# Mutating a helical minibinder against a Nudix hydrolase

The target is a Nudix hydrolase domain-containing protein from Bacillales. Its site combines a helix near the C-terminus with neighbouring strands and loops, where hydrophobic side chains lie among charged ones.

Target sequence: MGYIEDLRALVGTRALILTGVTVLVIDQNSRFLMVQSDKLWKLPGGFIELGESAEEACRREILEETGINIGNLQLIGVFSGKDYFTKLPNGDEYFPVNIAYVTEEILSGDLKPDDIEIQKVQFFKWSSFPKDLTERDRQIFQSFIENLILEGRKGLK

Starting binder, 87 residues: DEEEDEEIREEVEDKRDELFVLLRRFKRVRADDDGDEDEERRLKKRILKLLEQIYKRYEDNKDVFDDPDYKSFNLVNFKKLLYRVNQ

All structures and binding outcomes here are computed, not measured. Each variant is made from, and compared with, the best design so far, called the working design. Mutations always refer to the binder.

## F20L+R24E+K44M+D67S

In binder helix 1, Phe20 sits against target Phe32, Phe144 and Ile145, while Arg24 pairs with target Glu104. Lys44 in helix 2 touches target Leu156; binder loop residue Asp67 makes no lasting contact.

The change greatly decreases predicted affinity. No reliable pose emerges, though repulsion between binder Glu24 and target Glu104 may contribute.

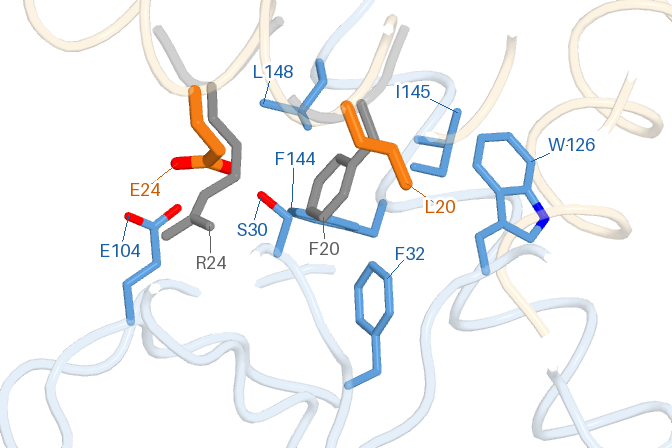
F20L+R24E laid onto the earlier pose, with old side chains gray, new ones orange, and target residues, including Phe32 and Glu104, blue. Only one of the repeated predictions is pictured each time, with dashes for its possible hydrogen bonds; the description keeps to bonds found in a majority of the models.

## E40S+L81Y

Glu40 in binder helix 2 grazes target Gly155, and Leu81 in helix 3 rests on target Ile149 and Leu150.

This pair is roughly neutral for predicted binding and is not retained. The tyrosine keeps only target Ile149, suggesting that a ring fits here without adding much.

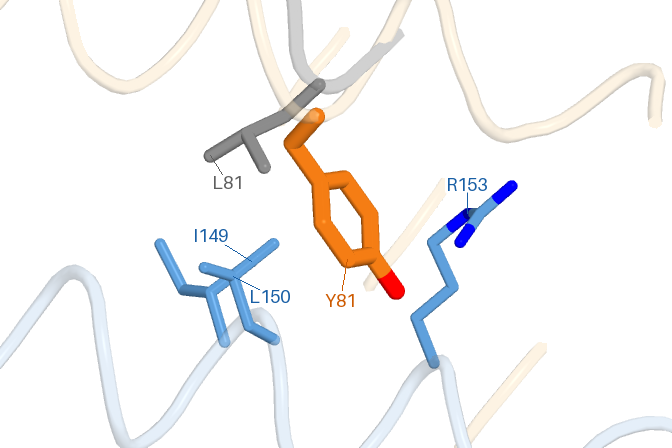
L81Y beside target Ile149, Leu150 and Arg153.

## D17N+F20Y+K44T+L51F

Asp17 in binder helix 1 hydrogen-bonds to the target loop at Trp126 and Ser127. Binder Phe20 covers the hydrophobic patch, while Lys44 meets target Leu156 and Leu51 brushes target Ile149.

These mutations are predicted to leave a far poorer binder. The pose is uncertain; altered loop hydrogen bonds or a buried tyrosine hydroxyl could be responsible.

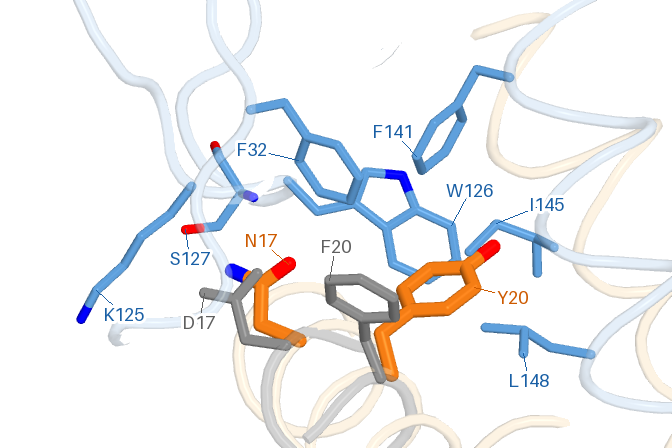
F20Y+D17N laid onto the earlier pose near target Phe32, Trp126 and Ser127.

## E13K+R24Y

Binder Glu13 touches target Ser127. Binder Arg24 supplements its salt bridge with hydrogen bonds to target Ser30 and the Asp27 backbone.

With both mutations in place, the binder is expected to underperform the working design. The lysine still touches target Ser127, while the tyrosine reaches target Phe144 and Leu148 and hydrogen-bonds to Glu104. Either the charge reversal or the rigid ring may outweigh the added packing.

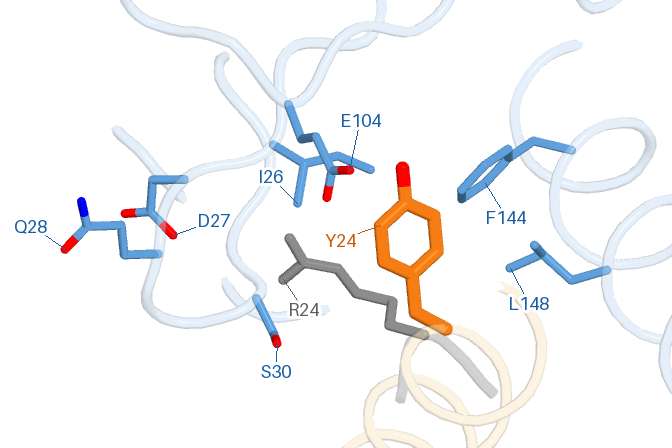
R24Y among target Ile26, Glu104, Phe144 and Leu148.

## R16F+D17Y

Binder Arg16 lies against target Trp126, on the loop to which binder Asp17 hydrogen-bonds.

When this pair is introduced, predicted binding declines sharply. The phenylalanine scarcely reaches target Trp126, and the tyrosine bonds instead to the backbone of target Asn29. A large ring probably cannot replace a short carboxylate in gripping the loop.

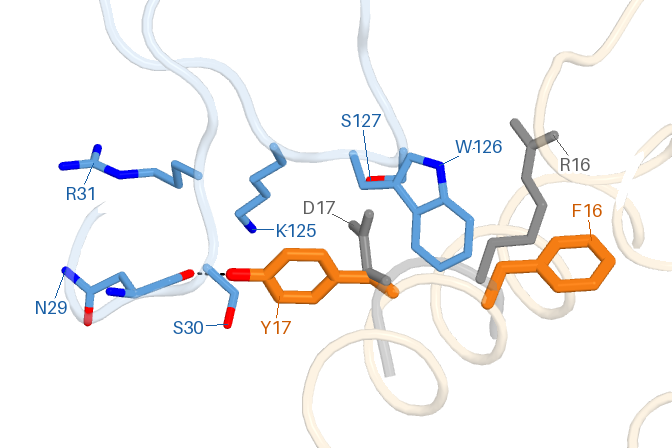
D17Y+R16F with target Asn29, Trp126 and Ser127.

## F20L+R24L+K27H+N77D

Binder Phe20 and Arg24 both touch target Ile26, and binder Lys27 bonds to target Gln74 and Glu151. Asn77 in binder helix 3 skims target Gln142 and Glu146.

The change leaves predicted affinity about the same and is set aside. The pose shifts, bringing binder Leu20 to target Trp126, and binder Leu24 and His27 to target Leu148. Binder Arg28 now pairs with target Glu104, perhaps compensating for the lost arginine.

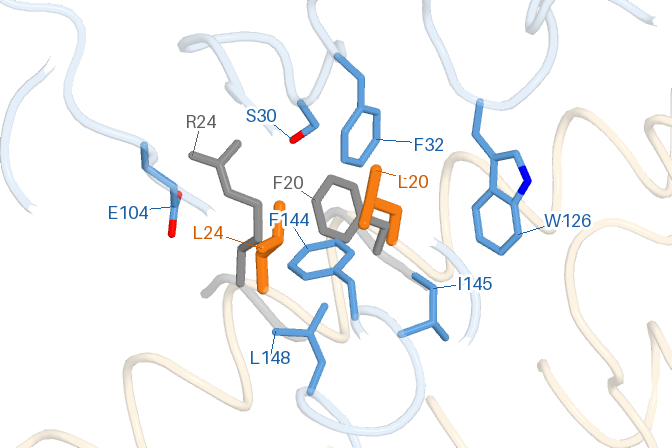
F20L+R24L near target Phe32, Glu104, Trp126 and Leu148.

## D17N+L51F

Binder Asp17 bonds to the target loop's backbone and Ser127 hydroxyl; Leu51 in binder helix 2 only brushes target Ile149.

This pair is a heavy loser for predicted binding. No dependable pose results, even without the earlier F20Y and K44T. Asparagine replaces an acceptor oxygen with a donor group and may disrupt the loop bonds, but the bulkier phenylalanine remains another explanation.

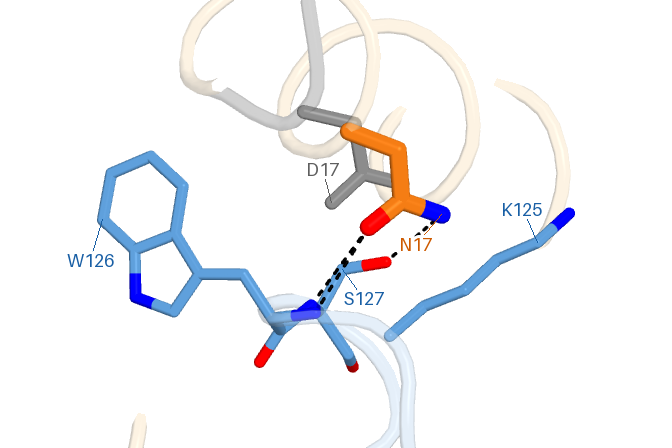
D17N beside target Lys125, Trp126 and Ser127.

## E13L+F20N+L48M+R84A

Binder Glu13 touches target Ser127, Phe20 occupies the hydrophobic patch, and Arg84 lies against the like-charged target Arg153. Binder Leu48 has no stable contact.

The variant is predicted to be a much poorer binder and cannot be placed reliably. Putting polar asparagine against a nonpolar surface is a plausible cause, though it is not isolated.

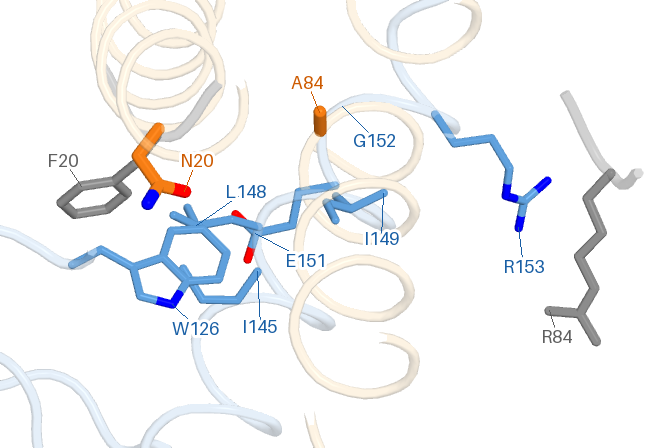
F20N+R84A laid onto the earlier pose near target Ile145, Leu148 and Arg153.

## L23F+D69V

Leu23 in binder helix 1 nestles against target Leu148 and Ile149, while Asp69 in helix 3 forms a salt bridge with target Arg138.

With these mutations in place, the modelled binder falls short of the working design. The phenylalanine trades target Ile149 for Gly152, and the valine makes no lasting contact. Poorer packing, the missing salt bridge or both could explain the decline.

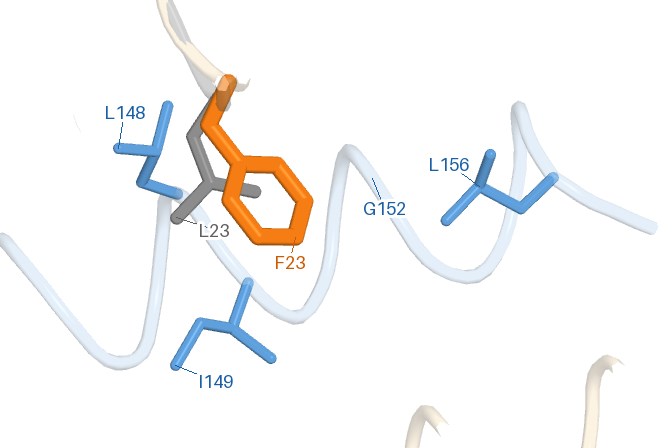
L23F with target Leu148, Ile149 and Gly152.

## R16Q+F20L+K27H+P68D

Binder Arg16 touches target Trp126, Phe20 spans the patch between target Phe32 and Ile145, and Lys27 pairs with target Glu151. Binder loop residue Pro68 has no steady partner.

When these mutations are introduced, predicted binding improves, and this becomes the working design. In a shifted pose, binder Gln16, Leu19 and Leu20 gather around target Trp126. The histidine rests on target Leu148 and Glu151, and the aspartate remains free. Packing around the tryptophan may help, but F20L and K27H also appeared in a neutral variant, so no single mutation earns the credit.

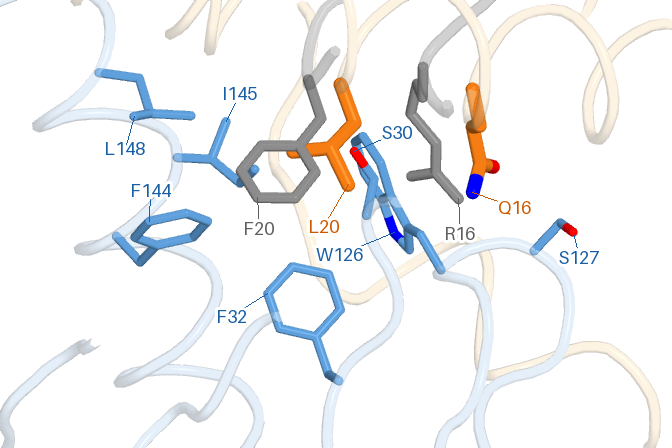
F20L+R16Q near target Ser30, Phe32 and Trp126.

## R24W+R30H+D33I+D68N

Binder Arg24 bonds to target Ser30 and Glu104, and binder Arg30 now reaches the backbone of target Ile149. Binder loop residues Asp33 and Asp68 lack lasting contacts.

The change sharply decreases predicted affinity. The tryptophan gains hydrophobic contacts, but the histidine lacks the backbone bond, the pose moves, and binder Lys80 loses its salt bridge to target Glu146. Accommodating the large ring may disturb contacts elsewhere.

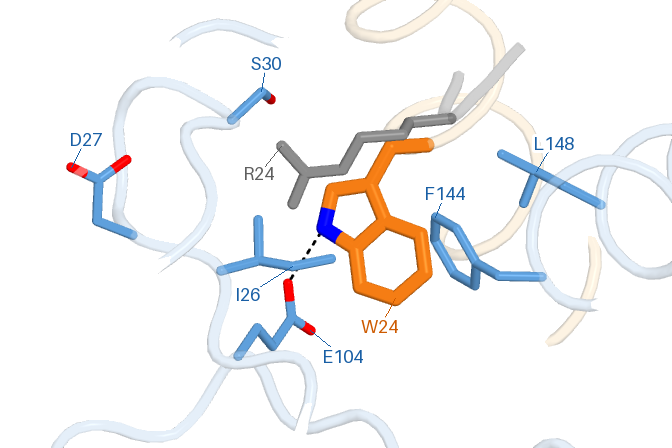
R24W among target Ile26, Glu104, Phe144 and Leu148.

## N77F+R84M

In binder helix 3, Asn77 makes a backbone hydrogen bond to target Gln142, and Arg84 now touches target Leu150.

This pair is a winner for predicted binding and joins the working design. The phenylalanine contacts target Trp126, Gln142, Ile145 and Glu146, while the methionine lies across target Glu146, Ile149 and Leu150. Together these nonpolar side chains probably cover the target helix more fully, including the carbon portions of its polar residues.

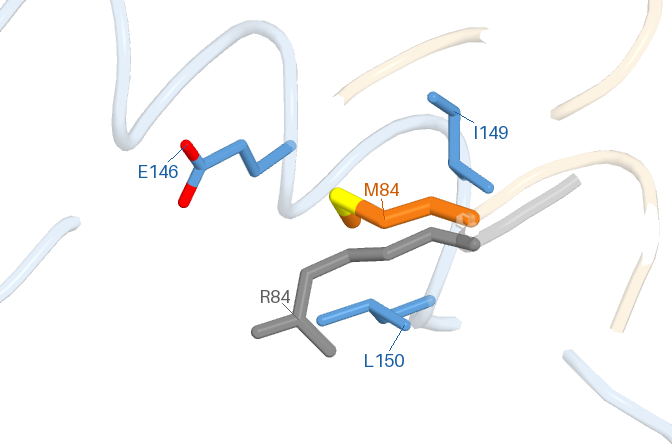
R84M beside target Glu146, Ile149 and Leu150.

## E13Q+D17L+H27L+M84W

Binder Glu13 and Asp17 meet target Ser127, His27 touches target Leu148 and Glu151, and Met84 lies along the target helix.

These mutations are predicted to leave a far poorer binder. It adopts a different pose, with binder Leu17 against target Phe32, Trp126 and Ile145, and binder Trp84 disengaged. Replacing a polar anchor with leucine may let helix 1 settle elsewhere on the hydrophobic surface.

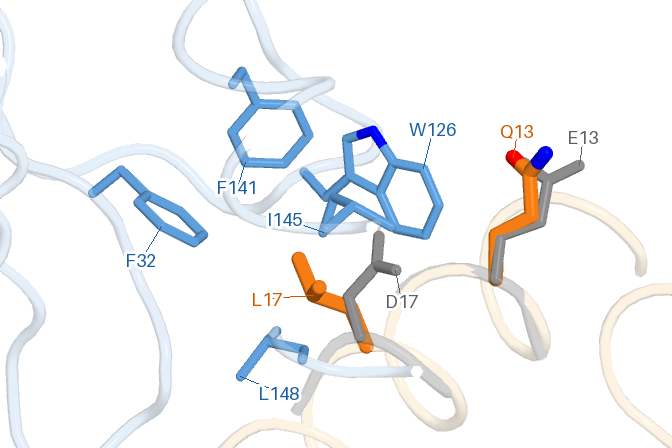
D17L+E13Q near target Phe32, Trp126 and Ile145, with the old binder laid onto the new pose.

## L19Y+F26Y+Y70L+Q87A

Binder Leu19 and Tyr70 rest on target Trp126 and Arg138, respectively. Binder Phe26 grazes target Leu148 and Ile149, and the terminal Gln87 brushes target Arg153.

With this set in place, the binder is expected to fall far below the working design. No trustworthy pose is available to explain why, although crowding beside target Trp126 is possible.

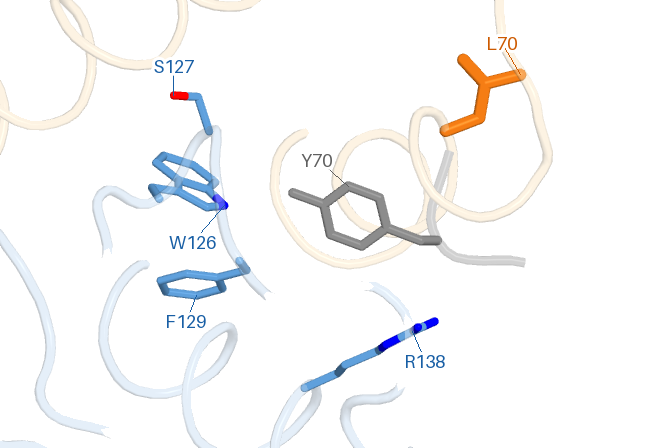
Y70L laid onto the earlier pose near target Trp126, Phe129 and Arg138.

## E13R+L20F+R24F+L81V

Binder Glu13 touches target Ser127, and Leu20 meets target Ser30, Phe32 and Trp126. Binder Arg24 pairs with target Glu104, while Leu81 covers target Ile145 and Ile149.

When these mutations are introduced, computed binding declines steeply. Both new rings reach target Phe144, but the valine loses target Ile145, and binder Leu19, Leu23 and Tyr70 each lose a contact. Added bulk may gain local packing at its neighbours' expense; the charge reversal could also contribute.

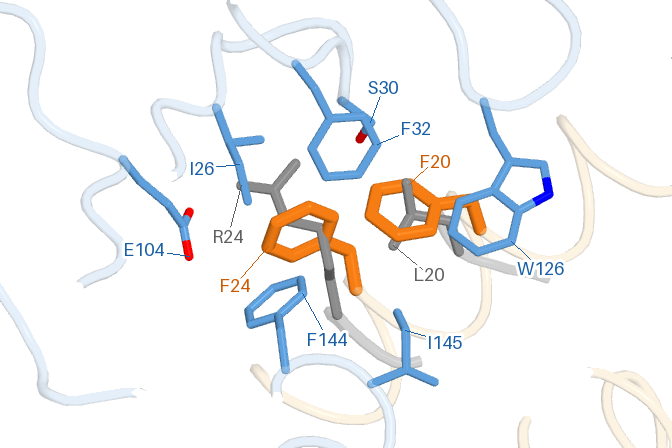
L20F+R24F among target Phe32, Glu104, Trp126 and Phe144.

## D17T+F26N+R30V+D66Q

Binder Asp17 hydrogen-bonds to target Ser127, and Arg30 to the backbone of target Ile149. Binder Phe26 skims the target helix, while Asp66 pairs with target Lys131.

The change decreases predicted affinity. The threonine and glutamine make no lasting contacts, the valine touches target Gly152, and the asparagine only grazes it. A new hydrogen bond from binder His27 to target Glu151 apparently cannot offset the lost polar interactions.

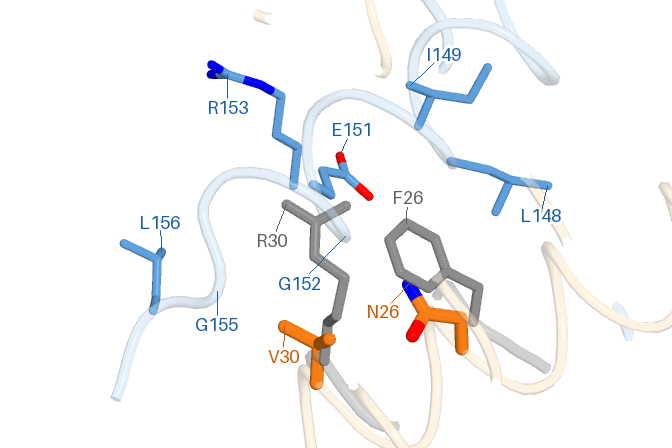
R30V+F26N beside target Ile149, Gly152 and Arg153.

## R24L+K80R

Binder Arg24 bonds to target Ser30 and Glu104, and binder Lys80 forms a salt bridge with target Glu146.

This pair is about neutral for predicted binding and is not retained. The new arginine preserves the bridge to target Glu146, while the leucine meets target Leu148. Modest hydrophobic packing seems able to replace the polar bonds at binder position 24.

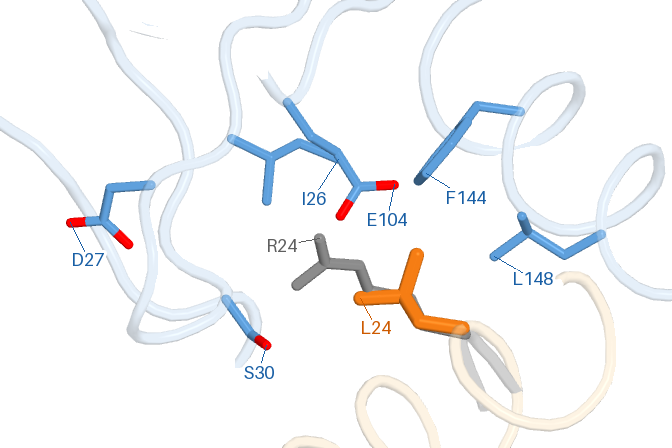
R24L near target Ser30, Glu104 and Leu148.

## The final design

The best design carries R16Q+F20L+K27H+P68D+N77F+R84M. It is predicted to bind far better than the starting design, and its interface is modelled with confidence.

Final sequence: DEEEDEEIREEVEDKQDELLVLLRRFHRVRADDDGDEDEERRLKKRILKLLEQIYKRYEDNKDVFDDDDYKSFNLVFFKKLLYMVNQ

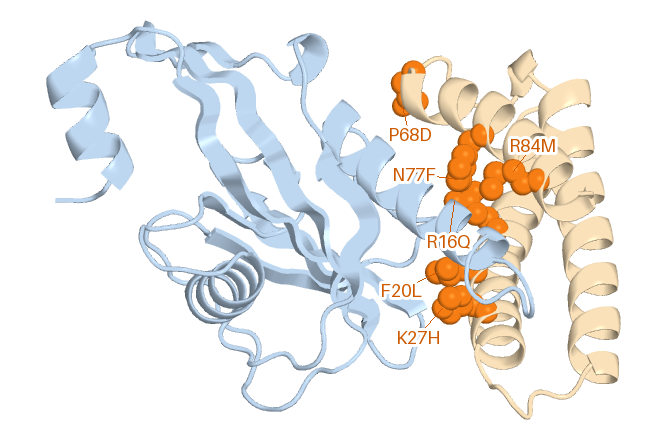
The final complex, with the target pale blue, the binder pale orange and side chains that differ from the start as orange spheres.

## What this target wants from a binder

The predictions favor hydrophobic coverage from two binder helices. Binder Leu19, Leu20, Phe77 and Phe78 surround target Trp126, while binder Leu23, Leu81 and Met84 cover the target helix around Ile149. Polar contacts border this core: binder Asp17 holds target Ser127, and binder Arg24, Asp66 and Lys80 complement target Glu104, Lys131 and Glu146, respectively. Leucine appears tolerable at binder position 24, as does arginine at 80.

The predictions disfavor replacing binder Asp17 or Glu13, adding polar groups at position 20, and placing an aromatic or acidic residue at 24, although each was tested only alongside other mutations. Overall, they favor a short carboxylate at the target loop, compact aliphatic side chains in the middle of helix 1, and broader nonpolar packing from helix 3.